# A helical minibinder against precorrin-2 dehydrogenase

## The starting design

The starting design is a 73-residue, three-helix minibinder that lays helices 1 and 2 against precorrin-2 dehydrogenase from Actinomycetota.

Target sequence: MMLPLALDLSGRNVLVIGMGRMGAHKARQLLEAGARVHVISEALLVDVPEGVASLRVRTYEPGDLEGYFLVVSATANSAVNDQIVAEAHERNILLNVVDDPARCNFYFTAVHRDGDVVISVSSSGASPSLAQWVRHRVQEVLPVGLGRVAQTLREERAALHDQGKSTERDWSQRVQELTRDL

Starting binder sequence: SPWEEMNREVLRMYKELAKMIKASGDYREMRREFMELMRRLERLRENGASEEEFRELMEEFREWYRRWRERLA

Folding the sequences together gives this model.
């Protein structure tokens, strides 16, 4: 059973191993989430994305995962992946092996974003196409502007906190007010 | 660390050159040279090289960057 979470990767060190099309794609997703993305790759089959924090030009070696919160392996080399899986397990690191869900302990999901409002869909590895189909249907029924509502609520909670007031209250009525005309 | 700072700076140099290059032949040559310099940088890190050795390699990156800037300008 997968536990759905939203991770704040801002400023966290993450590692992408392999810089082909999929490695670059995952690196961009991690960069968009605010992570400090580091790359190890023997070759650049595609260009490294803008904003990558470091590049080491070589193959993976045992010990390379030290210090990383999260690792994505985008190499097709089975022997290298065996070593990466072993090291991630030993160090309790979040690991995604591209196209190998059995070796992952976290998964990327089908995502719709409106500001800070995020909807993610997982089929638990059954079908990426089904996850995208579901995400599309949910996106179609949602109004535009939920991100602005989330920002407004964040500001109102901060104002109460700055006044020394409790933020423990039933916000459901305020949500209804802010969403009524969306 | 000096390695982290240097790695970030040379990546910046590379990305700036990549934005300037419009022909694939020049891009491939520039990138091949960058990758070789990056392999040398990684070897210095692995071998625990001195700050002077890093500075010498950094001068090679600067010469590479200047040469390509002039060629592409």
């Amino acid at each position: 059973m997968m536990l759905p979470l939203a991770l704040d990767l801002s400023g966290r060190n993450v590692l992408v191993i392999g810089m082909g099309r999929m490695g670059a794609h995952k690196a961009r997703q991690l960069l968009e989430a605010g992570a400090r993305v580091h790359v190890i790759s023997e070759a650049l089959l595609v260009d490294v994305p803008e904003g990558v924090a470091s590049l080491r030009v070589r193959t993976y070696e045992p010990g390379d995962l030290e210090g990383y919160f999260l690792v994505v392996s985008a190499t097709a080399n089975s022997a290298v992946n065996d070593q990466i899986v072993a090291e991630a397990h030993e160090r309790n690191i979040l690991l995604n092996v591209v196209d190998d869900p059995a070796r992952c302990n976290f998964y990327f999901t089908a995502v719709h974003r409106d500001g800070d409002v995020v909807i993610s869909v997982s089929s638990s590895g059954a079908s990426p196409s089904l996850a995208q189909w579901v995400r599309h249907r949910v996106q179609e029924v949602l109004p535009v502007g939920l991100g602005r509502v989330a920002q407004t609520l964040r500001e109102e909670r901060a104002a109460l906190h700055d006044q020394g007031k409790s933020t423990e209250r039933d916000w459901s009525q305020r949500v209804q007010e802010l969403t009524r005309d969306l | 660390s000096p390695w982290e700072e240097m790695n970030r700076e040379v990546l910046r140099m590379y990305k700036e050159l990549a934005k300037m290059i419009k022909a694939s032949g020049d891009y491939r040559e520039m990138r091949r040279e960058f990758m070789e310099l990056m392999r040398r940088l990684e070897r210095l890190r692995e071998n625990g090289a001195s700050e002077e050795e890093f500075r010498e390699l950094m001068e090679e990156f600067r010469e590479w960057y200047r040469r390509w800037r002039e060629r592409l300008a």

The site on the target is a loop running from about E42 to A53, followed by a short strand from S54 to V57. From binder helix 1, W3, N7 and L11 lie along the strand, while Y14, K15 and K19 meet the acidic target residues D47 and E50. From helix 2, Y27, R31 and M35 face the loop, M38 and R39 rest on the strand, and E42 and E46 pair with target R58.

Every structure and binding effect here is a computed estimate, and none has been measured. Each trial mutates the parent, meaning the best design so far.

## Helix 2 against the loop and strand

Trial 1 combines P to V at position 2, R to H at position 31 and M to E at position 35. Swapped into the parent, these mutations are predicted to impair binding severely. In the parent, R31 hydrogen-bonds to the backbone of target L44, M35 packs against target A43, L44 and V57, and P2 has no lasting contact. The variant has no reliable pose, so its new contacts are unknown, and it is dropped.

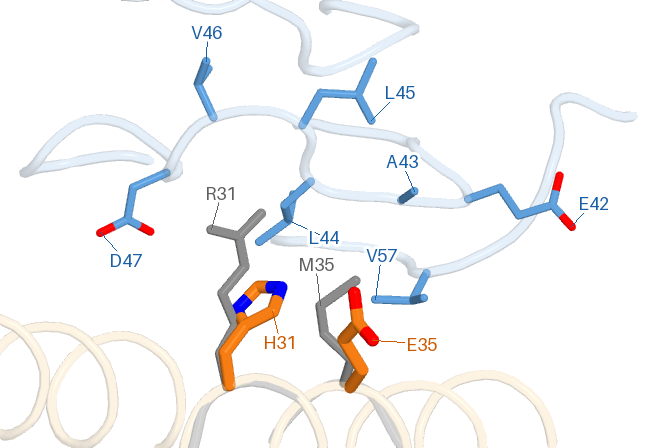
R to H at position 31 and M to E at position 35, overlaid on the parent's pose near target A43, L44 and V57, with old side chains gray, new ones orange and target residues blue. Throughout, dashed lines are the polar contacts of just the one model drawn; some don't hold up in repeat predictions, and the text doesn't count them.

Trial 2 uses only R to H at position 31 and M to E at position 35. With this pair applied, binding is presumably much reduced. Again no convincing complex forms, so the loss does not require the mutation at position 2. Both residues sit against target L44, and this trial cannot separate their effects.

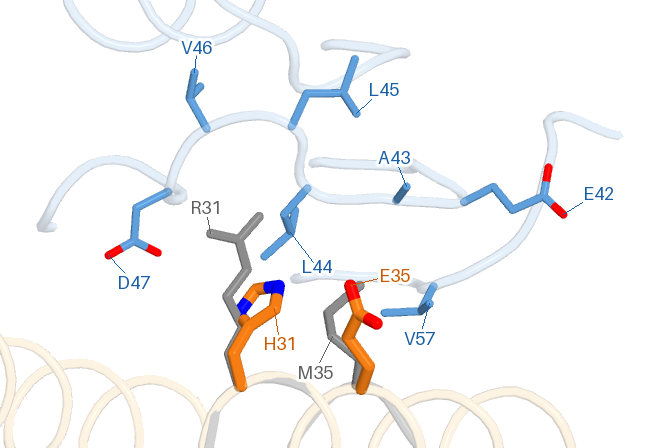
M to E at position 35 and R to H at position 31, overlaid on the parent's pose beside target E42 to D47 and V57.

Trial 3 makes L to Q at position 11 and E to S at position 42. All told, the variant is expected to bind far more weakly. Binder L11 normally packs against target V52, S54 and L55, and binder E42 forms a salt bridge with target R58. Glutamine puts a polar group in a largely nonpolar contact and serine removes the charge, either of which could explain the lack of a dependable pose.

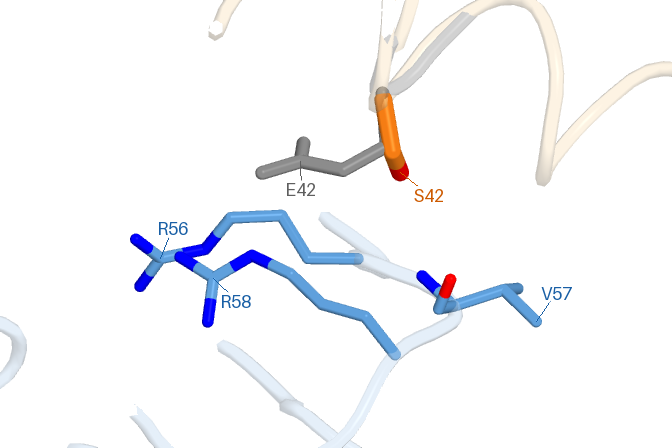
E to S at position 42, overlaid on the parent's pose near target R56, V57 and R58.

Trial 4 pairs R to N at position 31 with F to R at position 34. This is likely a major setback, and the model cannot place the variant with confidence. Asparagine may be too short to reach target L44 as R31 does. Binder F34 only grazes target L55, but a charge in place of its ring may suit those nonpolar surroundings poorly. The starting design remains the parent.

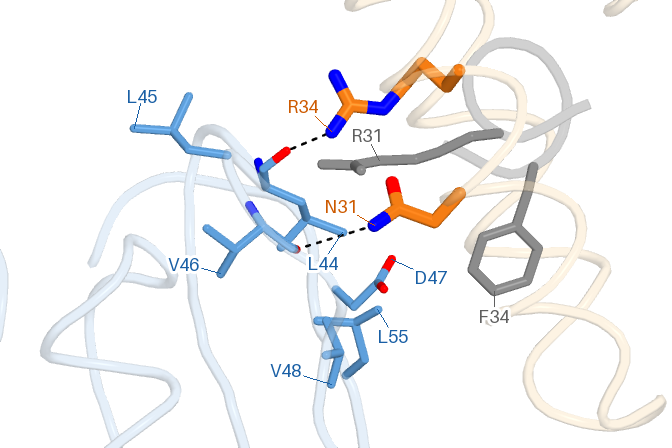
R to N at position 31 and F to R at position 34, with target L44 to V48 and L55.

## The loop around target V48 and the adjoining strand

Trial 5 brings together K to W at position 15, M to E at position 35 and E to Q at position 46. Think of the set as a predicted upgrade to binding. W15 gives up the lysine's salt bridge with target D47, keeps the hydrogen bond to the V48 backbone, and spreads its broad ring over P49, E50, G51 and V52. Binder E35 loses target V57 but hydrogen-bonds to the L44 backbone. Q46 trades a salt bridge with target R58 for a hydrogen bond to E61, removing a like-charge pairing. Binder R31 also gains contacts with target L45, V46 and D47, while Y14 stops packing on D47.

No single mutation can take the credit, and all three are carried forward. Since E35 is tolerated here, H31 becomes the likelier culprit in trials 1 and 2.

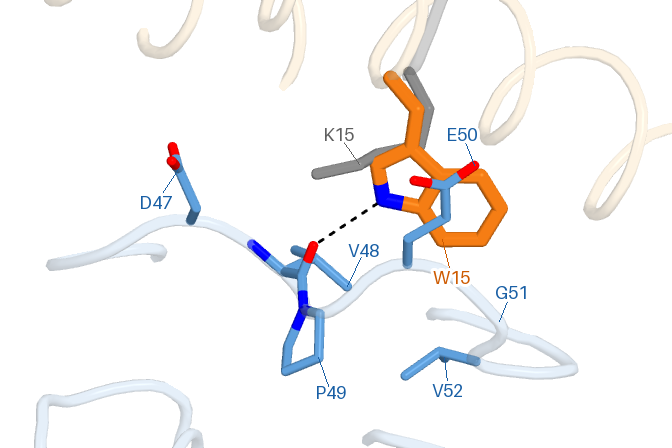
K to W at position 15, beside target D47 to V52.

Trial 6 makes W to R at position 15, M to V at position 38 and R to W at position 39. Introduced into the new parent, these changes sharply impair predicted binding and leave no trustworthy pose. They remove the ring lying on the target loop, shorten the side chain covering target L55 and V57, and replace an arginine that hydrogen-bonds to the backbone of target E42. Any of these could contribute.

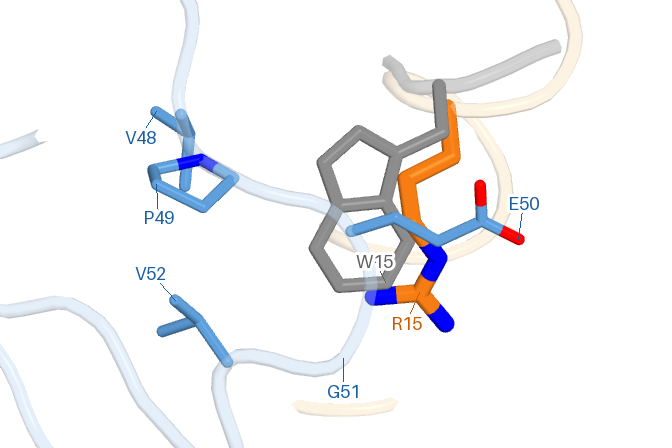
W to R at position 15, beside target V48 to V52.

Trial 7 is L to G at position 11 alone. With it applied, binding is presumably greatly reduced. Glycine has no side chain to pack against target S54 and L55, and it also tends to destabilize helices. The model finds no settled pose, which suggests that the leucine is an anchor.

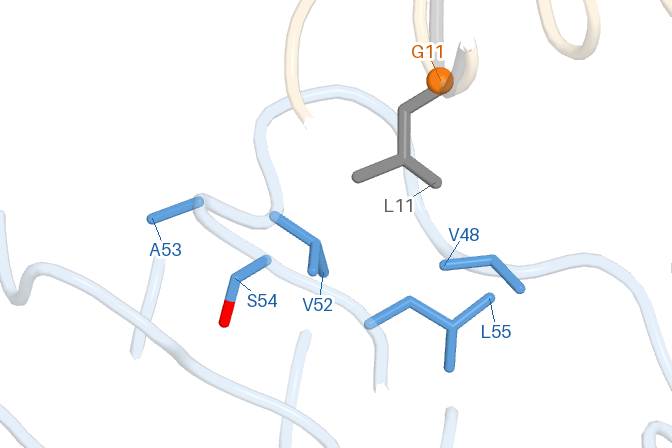
L to G at position 11, overlaid on the parent's pose near target V52, S54 and L55.

Trial 8 is E to N at position 35. Overall, the variant is predicted to bind about as well as the parent. N35 keeps the packing on target A43 and L44 and the hydrogen bond to the L44 backbone, so a negative charge seems unnecessary here. Binder Y14 picks up packing on target L44, D47 and V48 without evident benefit, and the parent keeps E35.

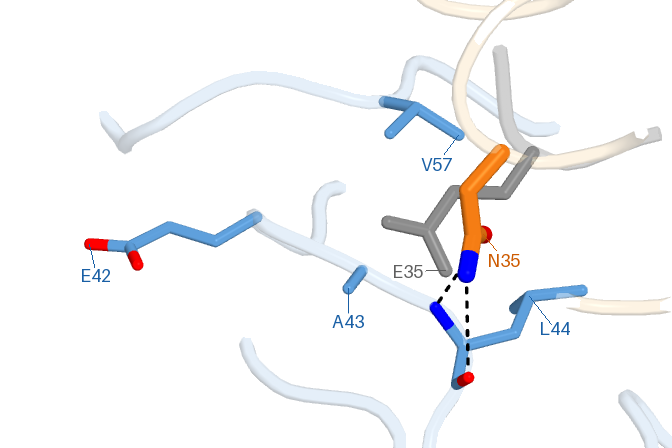
E to N at position 35, near target E42, A43, L44 and V57.

Trial 9 combines Y to F at position 14 with M to K at position 38. The pair is likely a serious setback, with no credible complex modelled. Phenylalanine lacks the hydroxyl that bonds to target D47, and lysine brings a charge to the nonpolar patch of target L55 and V57. Their shares of the loss are unknown.

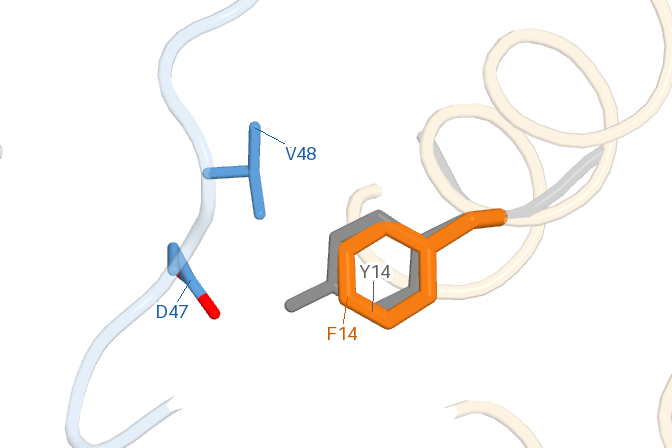
Y to F at position 14, overlaid on the parent's pose near target D47 and V48.

## The binder's periphery and the target strand

Trial 10 makes P to V at position 2 and E to R at position 59. Think of these as an upgrade to computed binding. Neither position, one at the start of helix 1 and the other in helix 3, touches the target consistently before or after, so the contacts do not explain the gain. Both mutations join the parent.

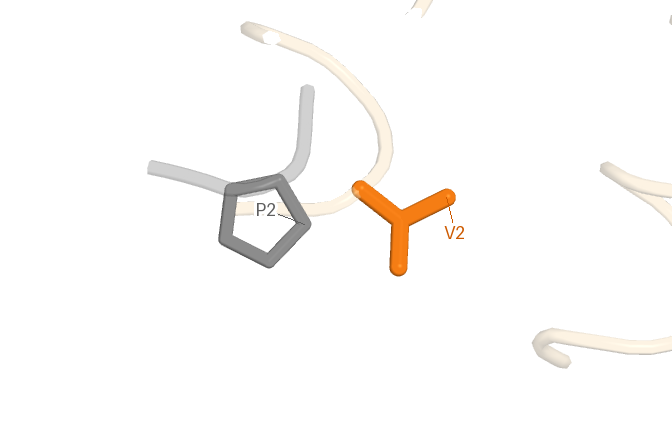
P to V at position 2, with no target residue close enough to be drawn.

Trial 11 makes R to K at position 8, L to A at position 11 and E to Y at position 42. Swapped into the parent, they are expected to impair binding badly, and the pose becomes uncertain. Binder R8 only brushes target A53. The more plausible causes are that alanine is too small to cover target S54 and L55, or that tyrosine cannot replace the salt bridge to target R58.

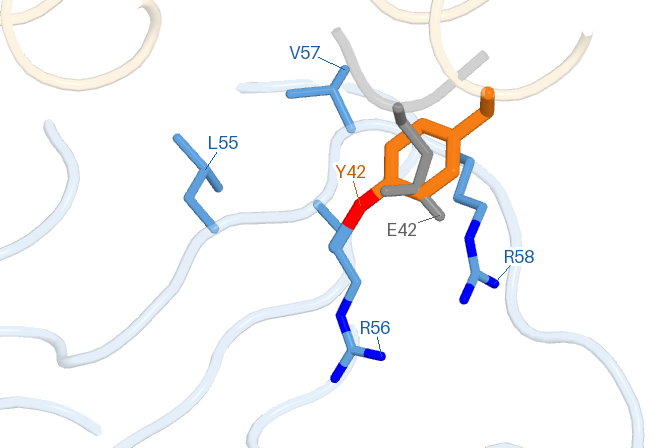
E to Y at position 42, beside target L55 to R58.

## Around target L44, D47 and E50

Trial 12 is A to K at position 18. With it applied, binding is presumably enhanced. The alanine makes no steady contact, whereas the lysine reaches target D47, packs against it and forms a salt bridge. Binder Y14 also packs on D47 again. The gain plausibly comes from giving this aspartate a positive partner on helix 1, which it lost in trial 5. K18 is carried forward.

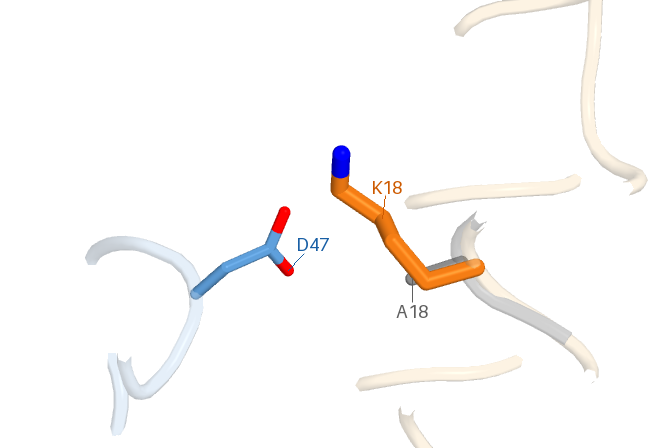
A to K at position 18, beside target D47.

Trial 13 pairs W to R at position 15 with K to E at position 18. Taken together, these make a variant predicted to bind far more weakly. R15 hydrogen-bonds to the backbone of target P49 and touches E50, but covers much less of the loop than tryptophan. E18 sets a negative charge beside target D47, and binder Y14 loses its hold on that residue. Binder K22 forms a new salt bridge with D47, apparently too little to compensate.

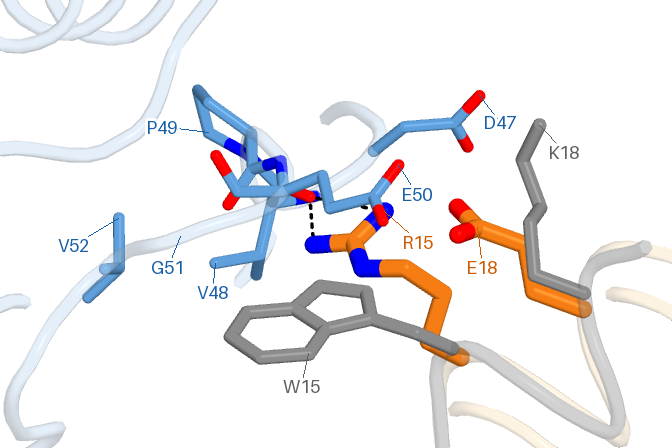
W to R at position 15 and K to E at position 18, along target D47 to V52.

Trial 14 is E to Q at position 35. It is likely a wash. Q35 keeps the same packing on target A43 and L44 and the same backbone hydrogen bond, further evidence that charge matters little here. The parent is unchanged.

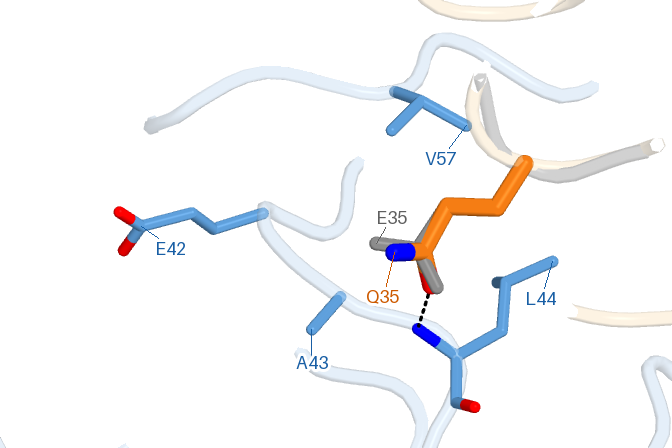
E to Q at position 35, near target E42, A43, L44 and V57.

Trial 15 combines K to E at position 18, R to Y at position 31 and E to P at position 35. Think of this as a steep downgrade to predicted binding. E18 again puts like charges together at target D47, and binder Y14 shifts from D47 to V48. Y31 only skims D47, losing the arginine's bonds to the loop. P35 touches target L44 without a hydrogen bond and may distort helix 2.

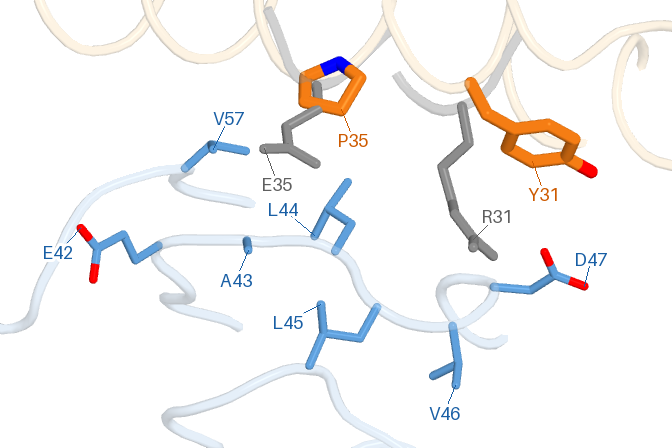
R to Y at position 31 and E to P at position 35, facing target E42 to D47 and V57.

Trial 16 makes Y to S at position 27, R to L at position 31 and E to S at position 35. Placed in the parent, these mutations leave predicted binding about the same. S27 loses the tyrosine's hydrogen bonds to target D47, L31 packs on target L44 and V46 without the arginine's polar bonds, and S35 merely touches L44. Meanwhile binder Y14 gains a hydrogen bond to the target V48 backbone, and F34 packs on target L55.

Helix 2's polar bonds to the loop therefore seem dispensable in this setting, perhaps because leucine preserves the packing. The variant is not adopted.

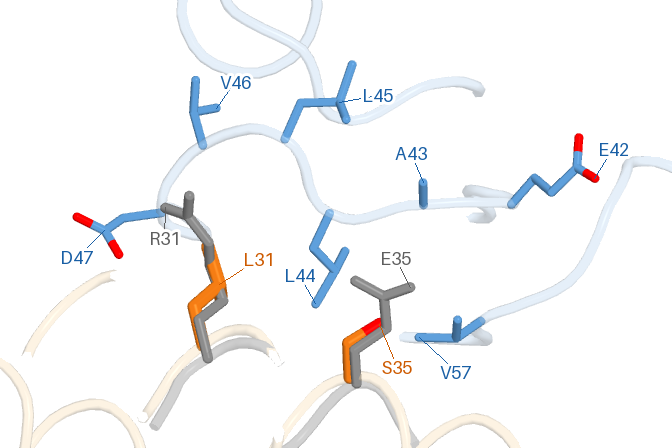
R to L at position 31 and E to S at position 35, facing target E42 to D47 and V57.

Trial 17 is K to M at position 19. With this mutation applied, binding is presumably much reduced. Methionine is similar in length but uncharged, so it cannot keep the salt bridge with target E50. The variant has no reliable pose, suggesting that this charge pair helps position the binder.

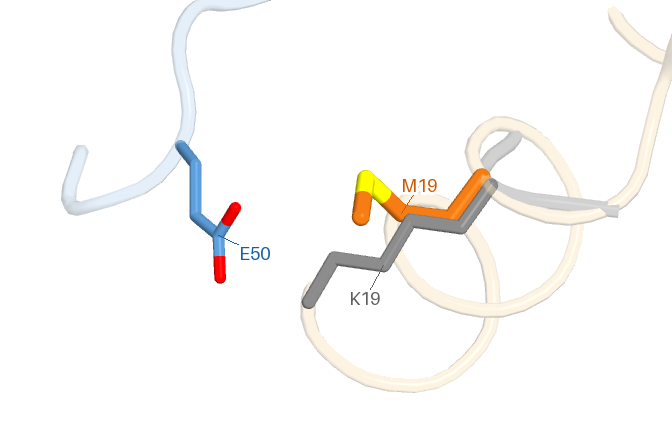
K to M at position 19, overlaid on the parent's pose beside target E50.

## The whole interface

The best design is the variant from trial 12, which carries V2, W15, K18, E35, Q46 and R59. Its interface is modelled with confidence, and it is predicted to bind far better than the starting design.

Final binder sequence: SVWEEMNREVLRMYWELKKMIKASGDYREMRREFEELMRRLERLRQNGASEEEFRELMREFREWYRRWRERLA

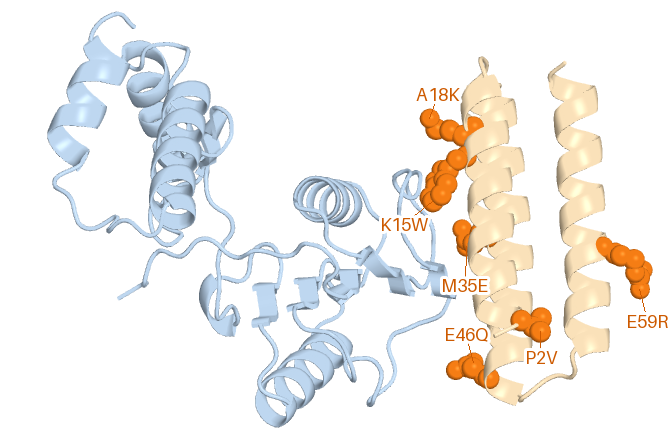
The final complex, with the target pale blue, the binder pale orange and the side chains that differ from the start as orange spheres.

## What this target wants

The predictions favor positive charges facing the target's acidic loop, with binder K18 at D47 and K19 at E50, and a sizeable nonpolar side chain, binder L11, against target S54 and L55. Single mutations support each of these. They also favor binder W15 across target P49 to V52, Y14 at D47, M38 over L55 and V57, and an acidic residue at binder position 42 facing R58, though these were only changed in combinations.

Helix 2 has more freedom near target L44. Position 35 takes E, N or Q with similar predicted binding. Position 31 accommodates R, or L alongside serines at 27 and 35, whereas H, N and Y appear there only in poorly predicted variants.

The predictions argue against shrinking L11 or making it polar, removing the charge of K19, and placing an acidic residue at position 18. With less certainty, they also disfavor a charge on the target's L55 and V57 patch and a proline within helix 2.